The starting design was a 122-residue nanobody set against a Sel1 repeat family protein from Pseudomonadota. No experiments stand behind this account: both the structures and the binding outcomes are predictions.

Target sequence: MLPLDAGKVMKRQLHTFATLLLLTAPAWGDFDDGQAAYERGDYEAAFVEWLPYAEQGDAHAQHNLGVMYERAFGVPQDYLEAMKWYRLAVDQGFSDARASLNAMYFSGKGVPENSPRR

Starting nanobody, numbered sequentially along the chain: QVQLQESGGGSVQPGGSLTLSCAASGYLESFLFMGWFRQAPGKENEGVAAIDIGNGETTYADSVKGRFTISRDNAKDTVYLRMNSLKPEDTAIYYCASDGDYSDEDPDELYWGQGTQVTVSS

Backbone model:
């Protein structure tokens, strides 16, 4: 049974995962801090909060880091790094990351310039 | 290494139709992405249509929506671009591209075919 609520857990997660913190390590406080920082435009803080989750395999965090590198949010723009993070999330079946990666291919980001062959 | 071979280009009148084919030398099922791109004289390469190999979702450039349809034939490892209501501005070299075997390749590269010319003129 999923635990409900985690003390100061962000409101929008209360209805879905209220009991989760009793059964799993309460890591989402730092994850939620990343989301709050992102929403207020503090992209460097968002990156710092999400990086450990992405490194541990959290697909949502991996997708978020991909977006940050693609859009230069809190880090210098790096299309290759963005694609690396997206691919990690794609390997876990994260559909939003798959859409992001295919959009990068389609728009030519992170691929060789106008030369069709190399 | 994946090899891609385009075919089906040619010359048509405005309003005409053509179907391009892109045959892949590898297992199509292991790709994430297959797409058609084009380069008109004096212009940069642009995406035309793409298909997500895993789930079949398609993407189109605004300039071709409703006129072009991308599709695939899994048994032949081939992707198609059906082009209807062709306009002079569709004149270009058309290339297919793919991410190839996802697990073994550099994630930052696409593999490209050699291109097939499409010419639309009265």
């Amino acid at each position: 049974m999923l635990p409900l609520d985690a003390g100061k857990v962000m409101k929008r997660q209360l209805h879905t995962f209220a009991t989760l913190l009793l059964l799993t390590a309460p890591a989402w406080g730092d994850f939620d801090d990343g989301q709050a920082a992102y929403e207020r435009g503090d992209y460097e803080a968002a990156f710092v909060e999400w990086l450990p989750y992405a490194e541990q395999g959290d697909a949502h965090a991996q997708h978020n880091l991909g977006v940050m590198y693609e859009r230069a949010f809190g880090v210098p723009q790096d299309y290759l790094e963005a694609m690396k993070w997206y691919r990690l999330a794609v390997d876990q079946g994260f559909s939003d990351a798959r859409a992001s990666l295919n959009a990068m291919y389609f728009s030519g980001k992170g691929v060789p310039e106008n030369s069709p062959r190399r | 290494q994946v090899q891609l071979q385009e075919s089906g280009g040619g010359s048509v009148q405005p309003g005409g139709s053509l179907t391009l084919s892109c045959a892949a030398s590898g297992y199509l099922e292991s790709f994430l992405f297959m797409g058609w791109f084009r380069q008109a004289p004096g212009k940069e390469n642009e995406g035309v249509a793409a298909i997500d190999i895993g789930n079949g979702e398609t993407t189109y450039a605004d300039s071709v929506k409703g006129r072009f349809t991308i599709s695939r034939d899994n048994a032949k490892d081939t992707v198609y671009l059906r082009m209807n209501s062709l306009k002079p501005e569709d004149t270009a070299i058309y290339y297919c591209a793919s991410d190839g075997d996802y697990s073994d390749e550099d994630p930052d590269e696409l593999y490209w075919g050699q291109g097939t010319q499409v010419t639309v003129s009265s």

The nanobody lay across the target's C-terminal helices and the loop beyond them. Its Phe33, Phe37, Ala50 and Thr59 gathered around target Phe106, while its Asp52 formed a salt bridge with target Arg98. CDR3 reached target Leu80, Arg87, Asp91 and Tyr105, and framework residues met the loop. Below, mutated residues are always the nanobody's, and the residues they contact are the target's.

The first variant was Gly54→Arg/Asp101→Glu/Glu109→Ile. Gly54 in CDR2 grazed Arg98, and the two CDR3 acids had no stable partner. The predicted call was that binding went up, and this became the baseline. Arg54 lay against Arg98, plausible despite the like charges because arginines can stack. Glu101 and Ile109 made no lasting contact, though the gain cannot be assigned to any one mutation.

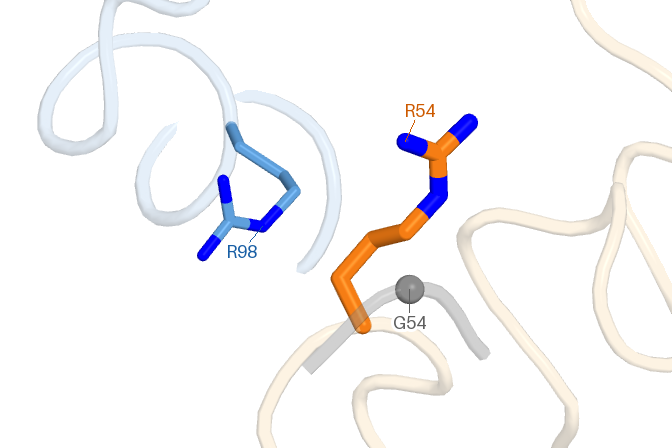
Gly54→Arg beside target Arg98, with the old side chain gray, the new one orange and the target blue. Here and below, any dashes link polar atoms that lie close in one sampled model; the text follows the consensus of the predictions, so the two can differ.

In Ala50→Val/Tyr102→Gln/Ser103→Glu, CDR2's Ala50 had rested on Phe106, CDR3's Tyr102 had covered Arg87, Val90 and Asp91, and Ser103 had brushed Arg87. The computed outcome was a large loss of binding. No reliable pose emerged, so crowding at position 50 and loss of the tyrosine ring were only candidate explanations.

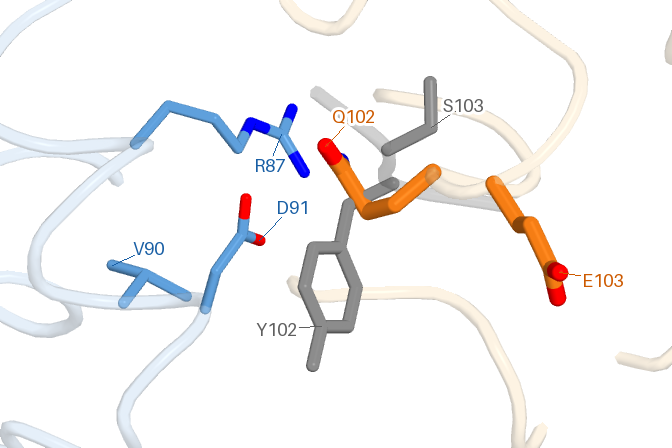
Tyr102→Gln and Ser103→Glu with target Arg87, Val90 and Asp91.

Leu32→Phe/Tyr102→Asp/Leu110→Gln changed the same tyrosine, a CDR1 leucine lightly touching Arg87, Val90, Arg98 and Asn102, and a CDR3 leucine lying on Tyr105 and Val111. The predicted binding outlook was strongly negative. Phe32 met Arg87, Val90 and Leu101, but Asp102 and Gln110 found no partners, the pose moved, and nanobody Asp52 lost its hydrogen bond to target Asn102. Trading hydrophobic surface for polar groups probably removed needed anchors.

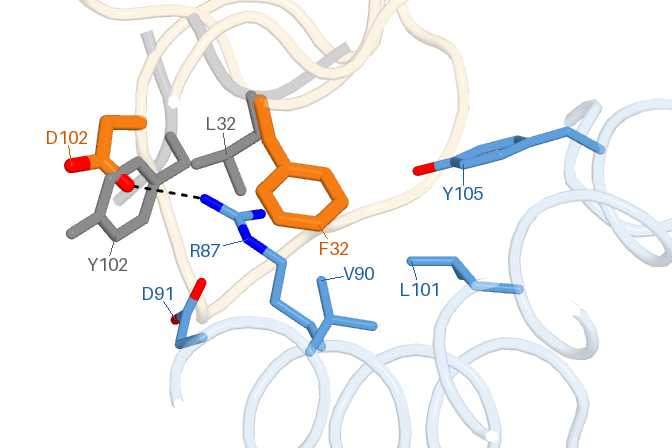
Leu32→Phe and Tyr102→Asp with target Arg87, Val90, Asp91, Leu101 and Tyr105.

Arg54→Glu/Thr59→Trp replaced CDR2 residues contacting Arg98 and Phe106, respectively. As modeled, it appeared to leave binding essentially unaffected, and it was not kept. Glu54 still leaned on Arg98, and Trp59 spanned Asn102 and Phe106. Unless the effects canceled, position 54 did not need a positive charge and position 59 had room for bulk.

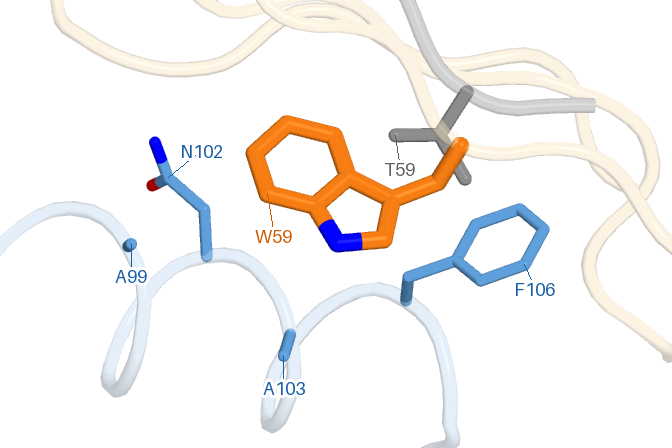
Thr59→Trp with target Ala99, Asn102, Ala103 and Phe106.

Ala50→Trp/Thr59→Leu/Ser103→Tyr enlarged two residues touching Phe106 and the serine near Arg87. Here the prediction was that binding fell steeply, with no credible complex. Since position 59 had accepted tryptophan, I would suspect overfilling at position 50, although position 103 could also have contributed.

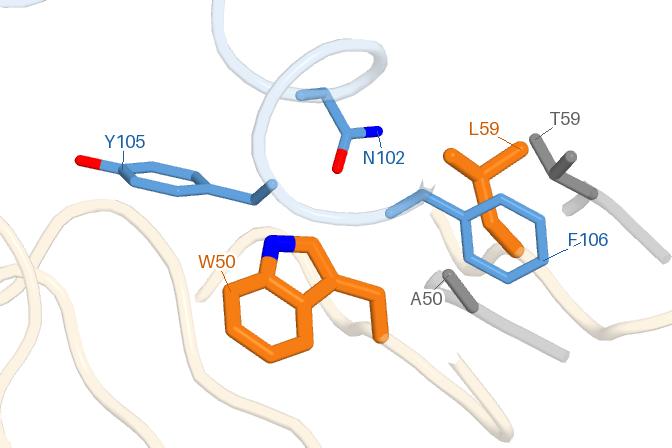
Ala50→Trp and Thr59→Leu with target Asn102, Tyr105 and Phe106.

Asp104→Glu/Asp108→Gly altered two CDR3 acids, the first near the like-charged Asp91 and the second now against Met83. The outcome was a predicted gain in binding, and the variant became the baseline. Glu104 just reached Lys84, Gly108 lay lightly against Leu80, Met83, Tyr105, Gly110, Val111 and Pro112, and nanobody Ile109 picked up Pro112. Easing repulsion and clearing a carboxylate from a greasy patch may both have helped.

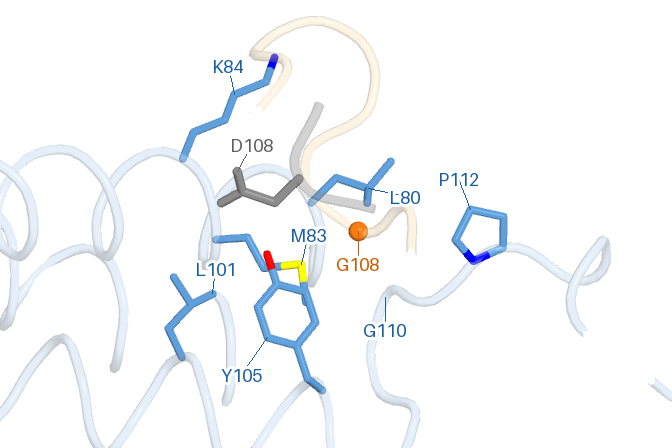
Asp108→Gly with target Leu80, Met83, Lys84, Leu101, Tyr105, Gly110 and Pro112.

In Asp52→Ser/Arg54→Tyr/Tyr102→Trp, Asp52 had paired with Arg98 and hydrogen-bonded to Asn102, Arg54 had touched Arg98, and Tyr102 had lain on Arg87. The computed outlook for binding was negative. Ser52 kept the hydrogen bond but not the salt bridge, and Tyr54 moved to Ser95. Trp102 spread over Lys84, Arg87, Leu88 and Asp91, while nanobody Phe33 lost target Phe106. The extra CDR3 contact apparently could not repay those losses.

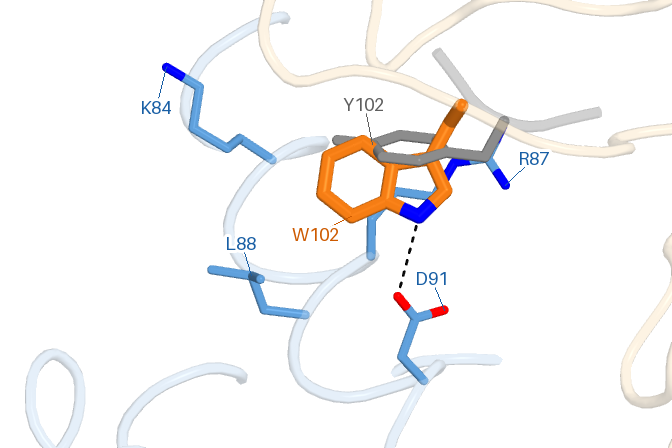
Tyr102→Trp with target Lys84, Arg87, Leu88 and Asp91.

Phe33→Trp was a single mutation of the CDR1 ring seated against Asn102, Tyr105 and Phe106. In the model it severely impaired binding, leaving no dependable pose. Because the residue stayed aromatic, the likeliest reading was that the larger indole did not fit.

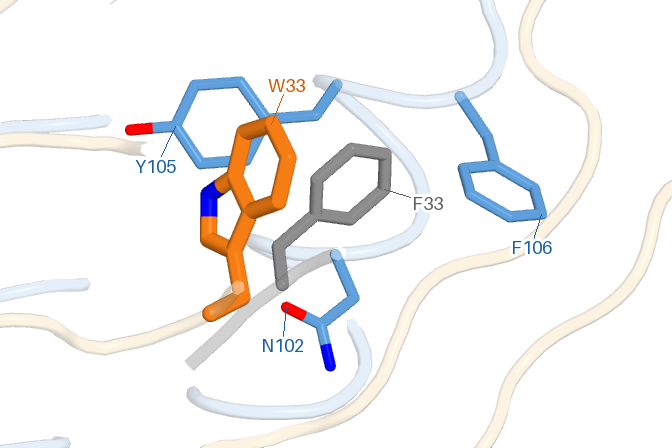
Phe33→Trp with target Asn102, Tyr105 and Phe106.

Leu32→Trp/Ala50→Phe put rings where leucine had contacted Arg98 and Leu101, and alanine Phe106. The call was for lower predicted binding. Trp32 lay on Arg87, Val90 and Arg98, and Phe50 on Asn102 and Phe106, but nanobody Thr59 lost its hold on Phe106. The added bulk may have displaced existing packing.

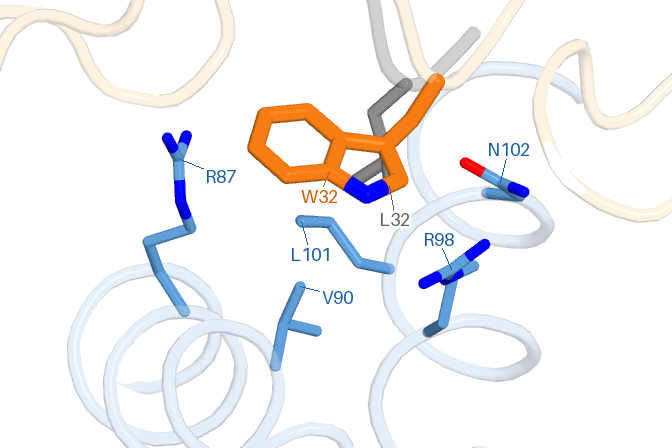
Leu32→Trp with target Arg87, Val90, Arg98, Leu101 and Asn102.

Arg54→Gln/Asn55→Glu/Leu110→Met changed two CDR2 residues at Arg98, the asparagine only grazing it, and the leucine on Tyr105 and Val111. The computed outcome was no real change in binding, so the baseline stood. Gln54 and Met110 preserved the old contacts, and Glu55 added a salt bridge to Arg98 and a hydrogen bond to Ser95. Such polar links may earn little when they compete with water.

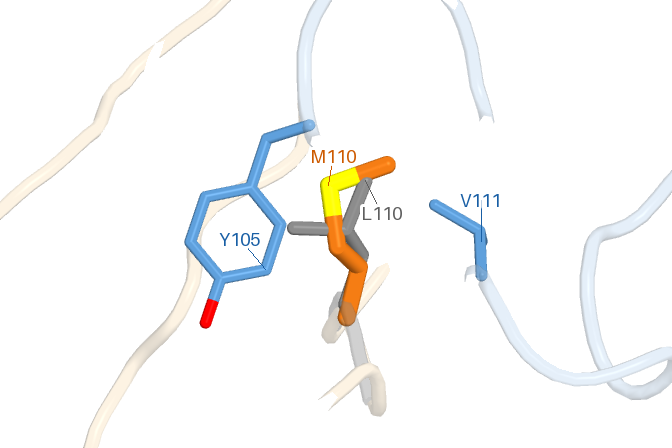
Leu110→Met with target Tyr105 and Val111.

Ile53→Thr changed a CDR2 residue with no persistent target contact. The predicted binding outlook was positive, and the mutation was carried forward. Thr53 did not engage the target either, and framework Trp112 lost a contact with Ser115. The contacts did not explain the gain.

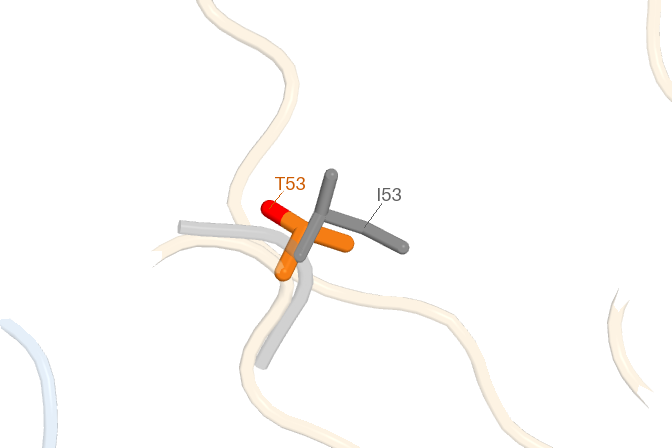
Ile53→Thr, with no target residue close enough to be drawn.

In Leu32→Asn/Asp52→Met/Pro107→Ser, Leu32 had by now settled on Arg87, Val90 and Arg98, and Asp52 held its salt bridge. CDR3's Pro107 had rested on Leu80, Met83 and Lys84, its backbone hydrogen-bonded to Tyr105. The modeled variant bound far more weakly and had no convincing pose. Losing nonpolar packing and a charge pair together was probably too much.

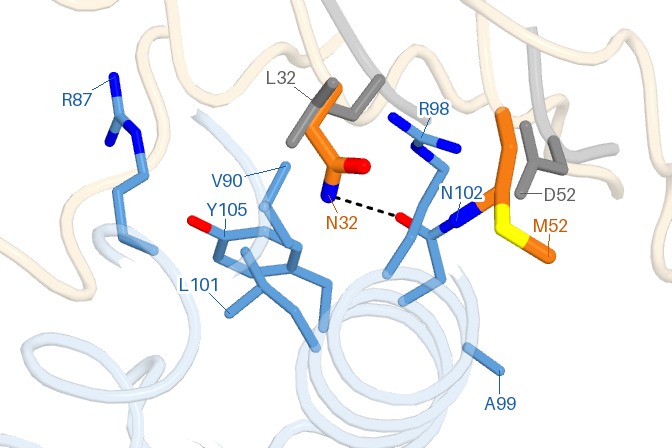
Leu32→Asn and Asp52→Met with target Arg87, Val90, Arg98, Leu101, Asn102 and Tyr105.

Leu32→Ile/Asp99→Asn revisited that leucine, whose backbone also bonded to Asn102, and changed a CDR3 aspartate lying on Tyr105. Predicted binding came out flat, and the baseline stayed. Ile32 kept the backbone bond and contacted Val90, Arg98, Leu101 and Asn102, while Asn99 remained on Tyr105. Similar size seemed sufficient at both positions, and the charge at 99 dispensable.

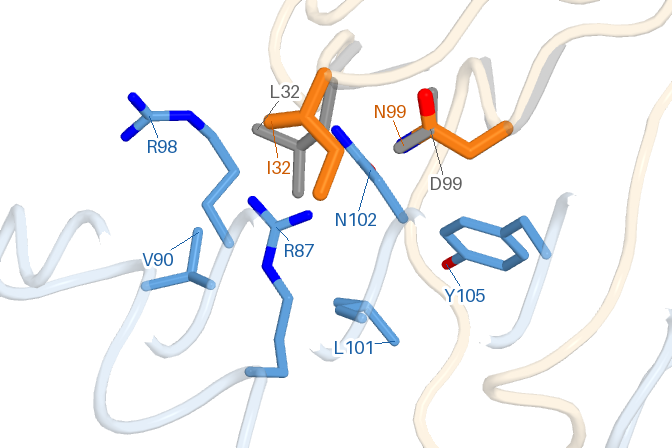
Leu32→Ile and Asp99→Asn with target Arg87, Val90, Arg98, Leu101, Asn102 and Tyr105.

Ala50→Ile/Thr59→Asp/Tyr102→Asp replaced two neighbors of Phe106 and the ring on Arg87. The result was a heavy predicted loss of binding. The nanobody shifted, with Ile50 on Asn102, Tyr105 and Phe106, Asp59 hydrogen-bonded to Asn102, and Asp102 unengaged. Its Leu32 and Phe33 both lost target Asn102, suggesting that the new contacts came at CDR1's expense.

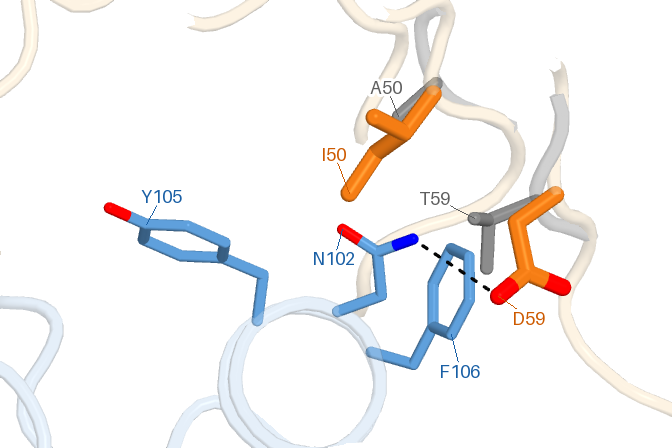
Ala50→Ile and Thr59→Asp with target Asn102, Tyr105 and Phe106.

Phe33→Lys put a flexible, charged chain in place of the ring against Asn102, Tyr105 and Phe106. The computed binding outlook was very poor, and no trustworthy pose was found. Lysine presumably could not reproduce the aromatic packing, and burying its charge would be costly.

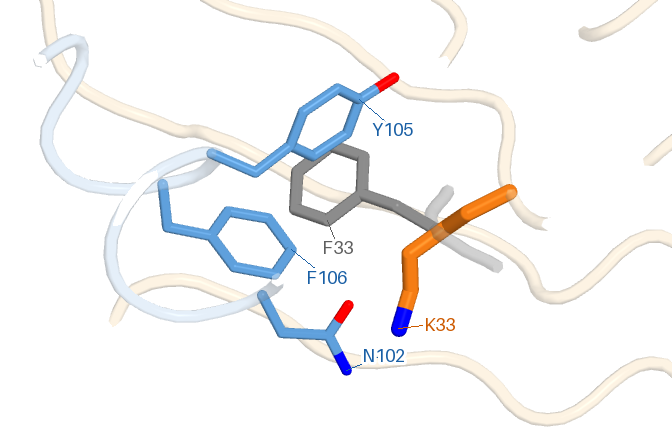
Phe33→Lys with target Asn102, Tyr105 and Phe106.

Phe33→Leu/Ile109→Val shrank that ring and a CDR3 residue skimming Tyr105 and Pro112. The model indicated badly impaired binding. In a displaced pose, Leu33 touched Leu101 and Asn102 but neither target aromatic, and Val109 grazed Leu80 and Pro112. Position 33 was the likelier cause, implying that hydrophobicity alone was not enough there.

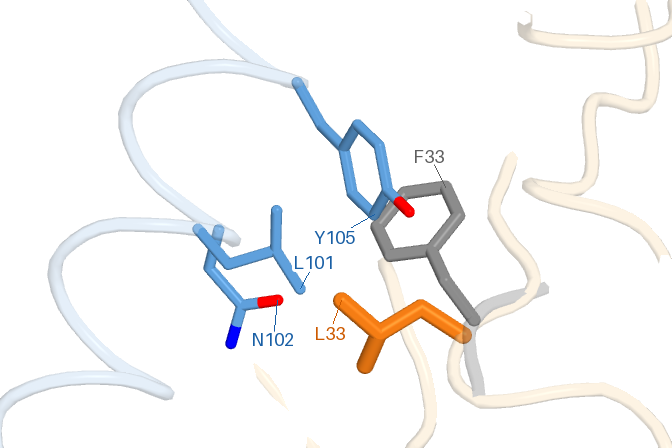
Phe33→Leu with target Leu101, Asn102 and Tyr105.

In Asn55→Gln/Asp106→Phe/Gly108→Phe, Asn55 had brushed Arg98, Asp106 had no regular partner, and Gly108 had skirted the patch around Leu80 and Met83. The predicted call was that binding went down. Gln55 stayed marginal and the nanobody's new Phe106 made no stable contact. Phe108 packed broadly, including on Leu80, Met83 and Tyr105, but nanobody Pro107 lost Lys84 and its backbone bond to Tyr105. The ring may have pushed its neighbor out of place.

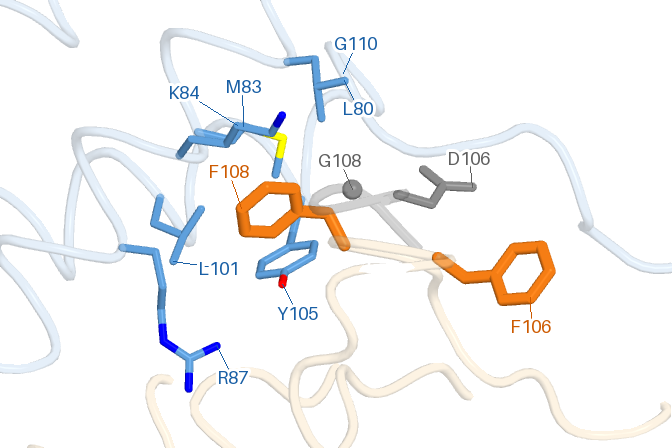
Gly108→Phe and Asp106→Phe with target Leu80, Met83, Lys84, Arg87, Leu101, Tyr105 and Gly110.

Asp52→Thr/Thr59→Trp changed the salt-bridge partner of Arg98 and the threonine on Phe106. The computed outcome was a large loss of binding, without a reliable pose. Trp59 had been tolerated earlier, albeit in another background, which pointed to position 52. Threonine lacks the charge, and its branching might explain why this variant fared worse than the one carrying serine.

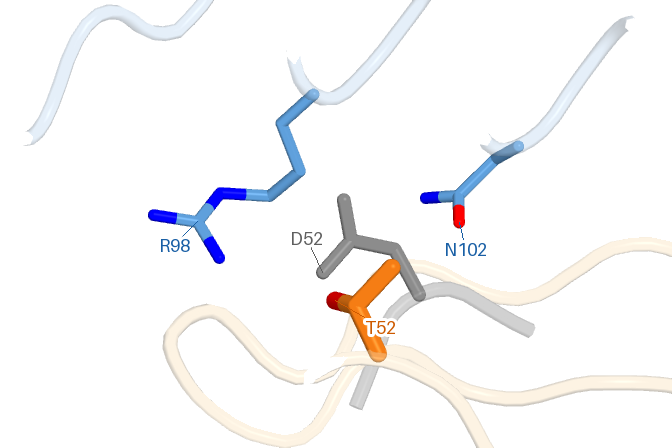
Asp52→Thr with target Arg98 and Asn102.

The best design overall carried Ile53→Thr/Gly54→Arg/Asp101→Glu/Asp104→Glu/Asp108→Gly/Glu109→Ile. It was predicted to bind far better than the start, with a confidently modeled interface.

Final nanobody: QVQLQESGGGSVQPGGSLTLSCAASGYLESFLFMGWFRQAPGKENEGVAAIDTRNGETTYADSVKGRFTISRDNAKDTVYLRMNSLKPEDTAIYYCASDGEYSEEDPGILYWGQGTQVTVSS

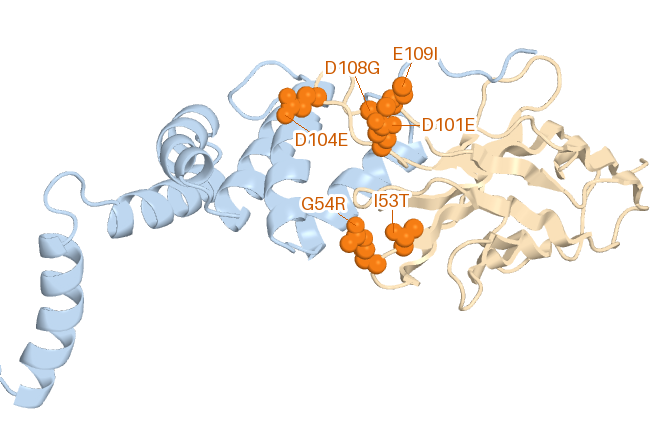
The whole final complex, with the target pale blue, the nanobody pale orange and side chains that differ from the start as orange spheres.

Against this target, the predictions favor phenylalanine at nanobody position 33, seated on target Asn102, Tyr105 and Phe106, with a small Ala50 nearby. They favor Asp52 opposite target Arg98, a medium aliphatic residue at 32, and Tyr102 over target Arg87. In CDR3, Pro107 beside a compact Gly108 suits the target's Leu80 and Met83 patch, and leucine or methionine at 110 suits its Tyr105 and Val111. Threonine is preferred to isoleucine at 53, for unclear reasons, while 54 and 59 allow some variety.

The predictions argue against replacing Phe33, enlarging Ala50, removing the acid at 52, or making the hydrophobic anchors polar. Only the first was tested in isolation. Extra bulk or added contacts brought no predicted benefit when they disturbed this core.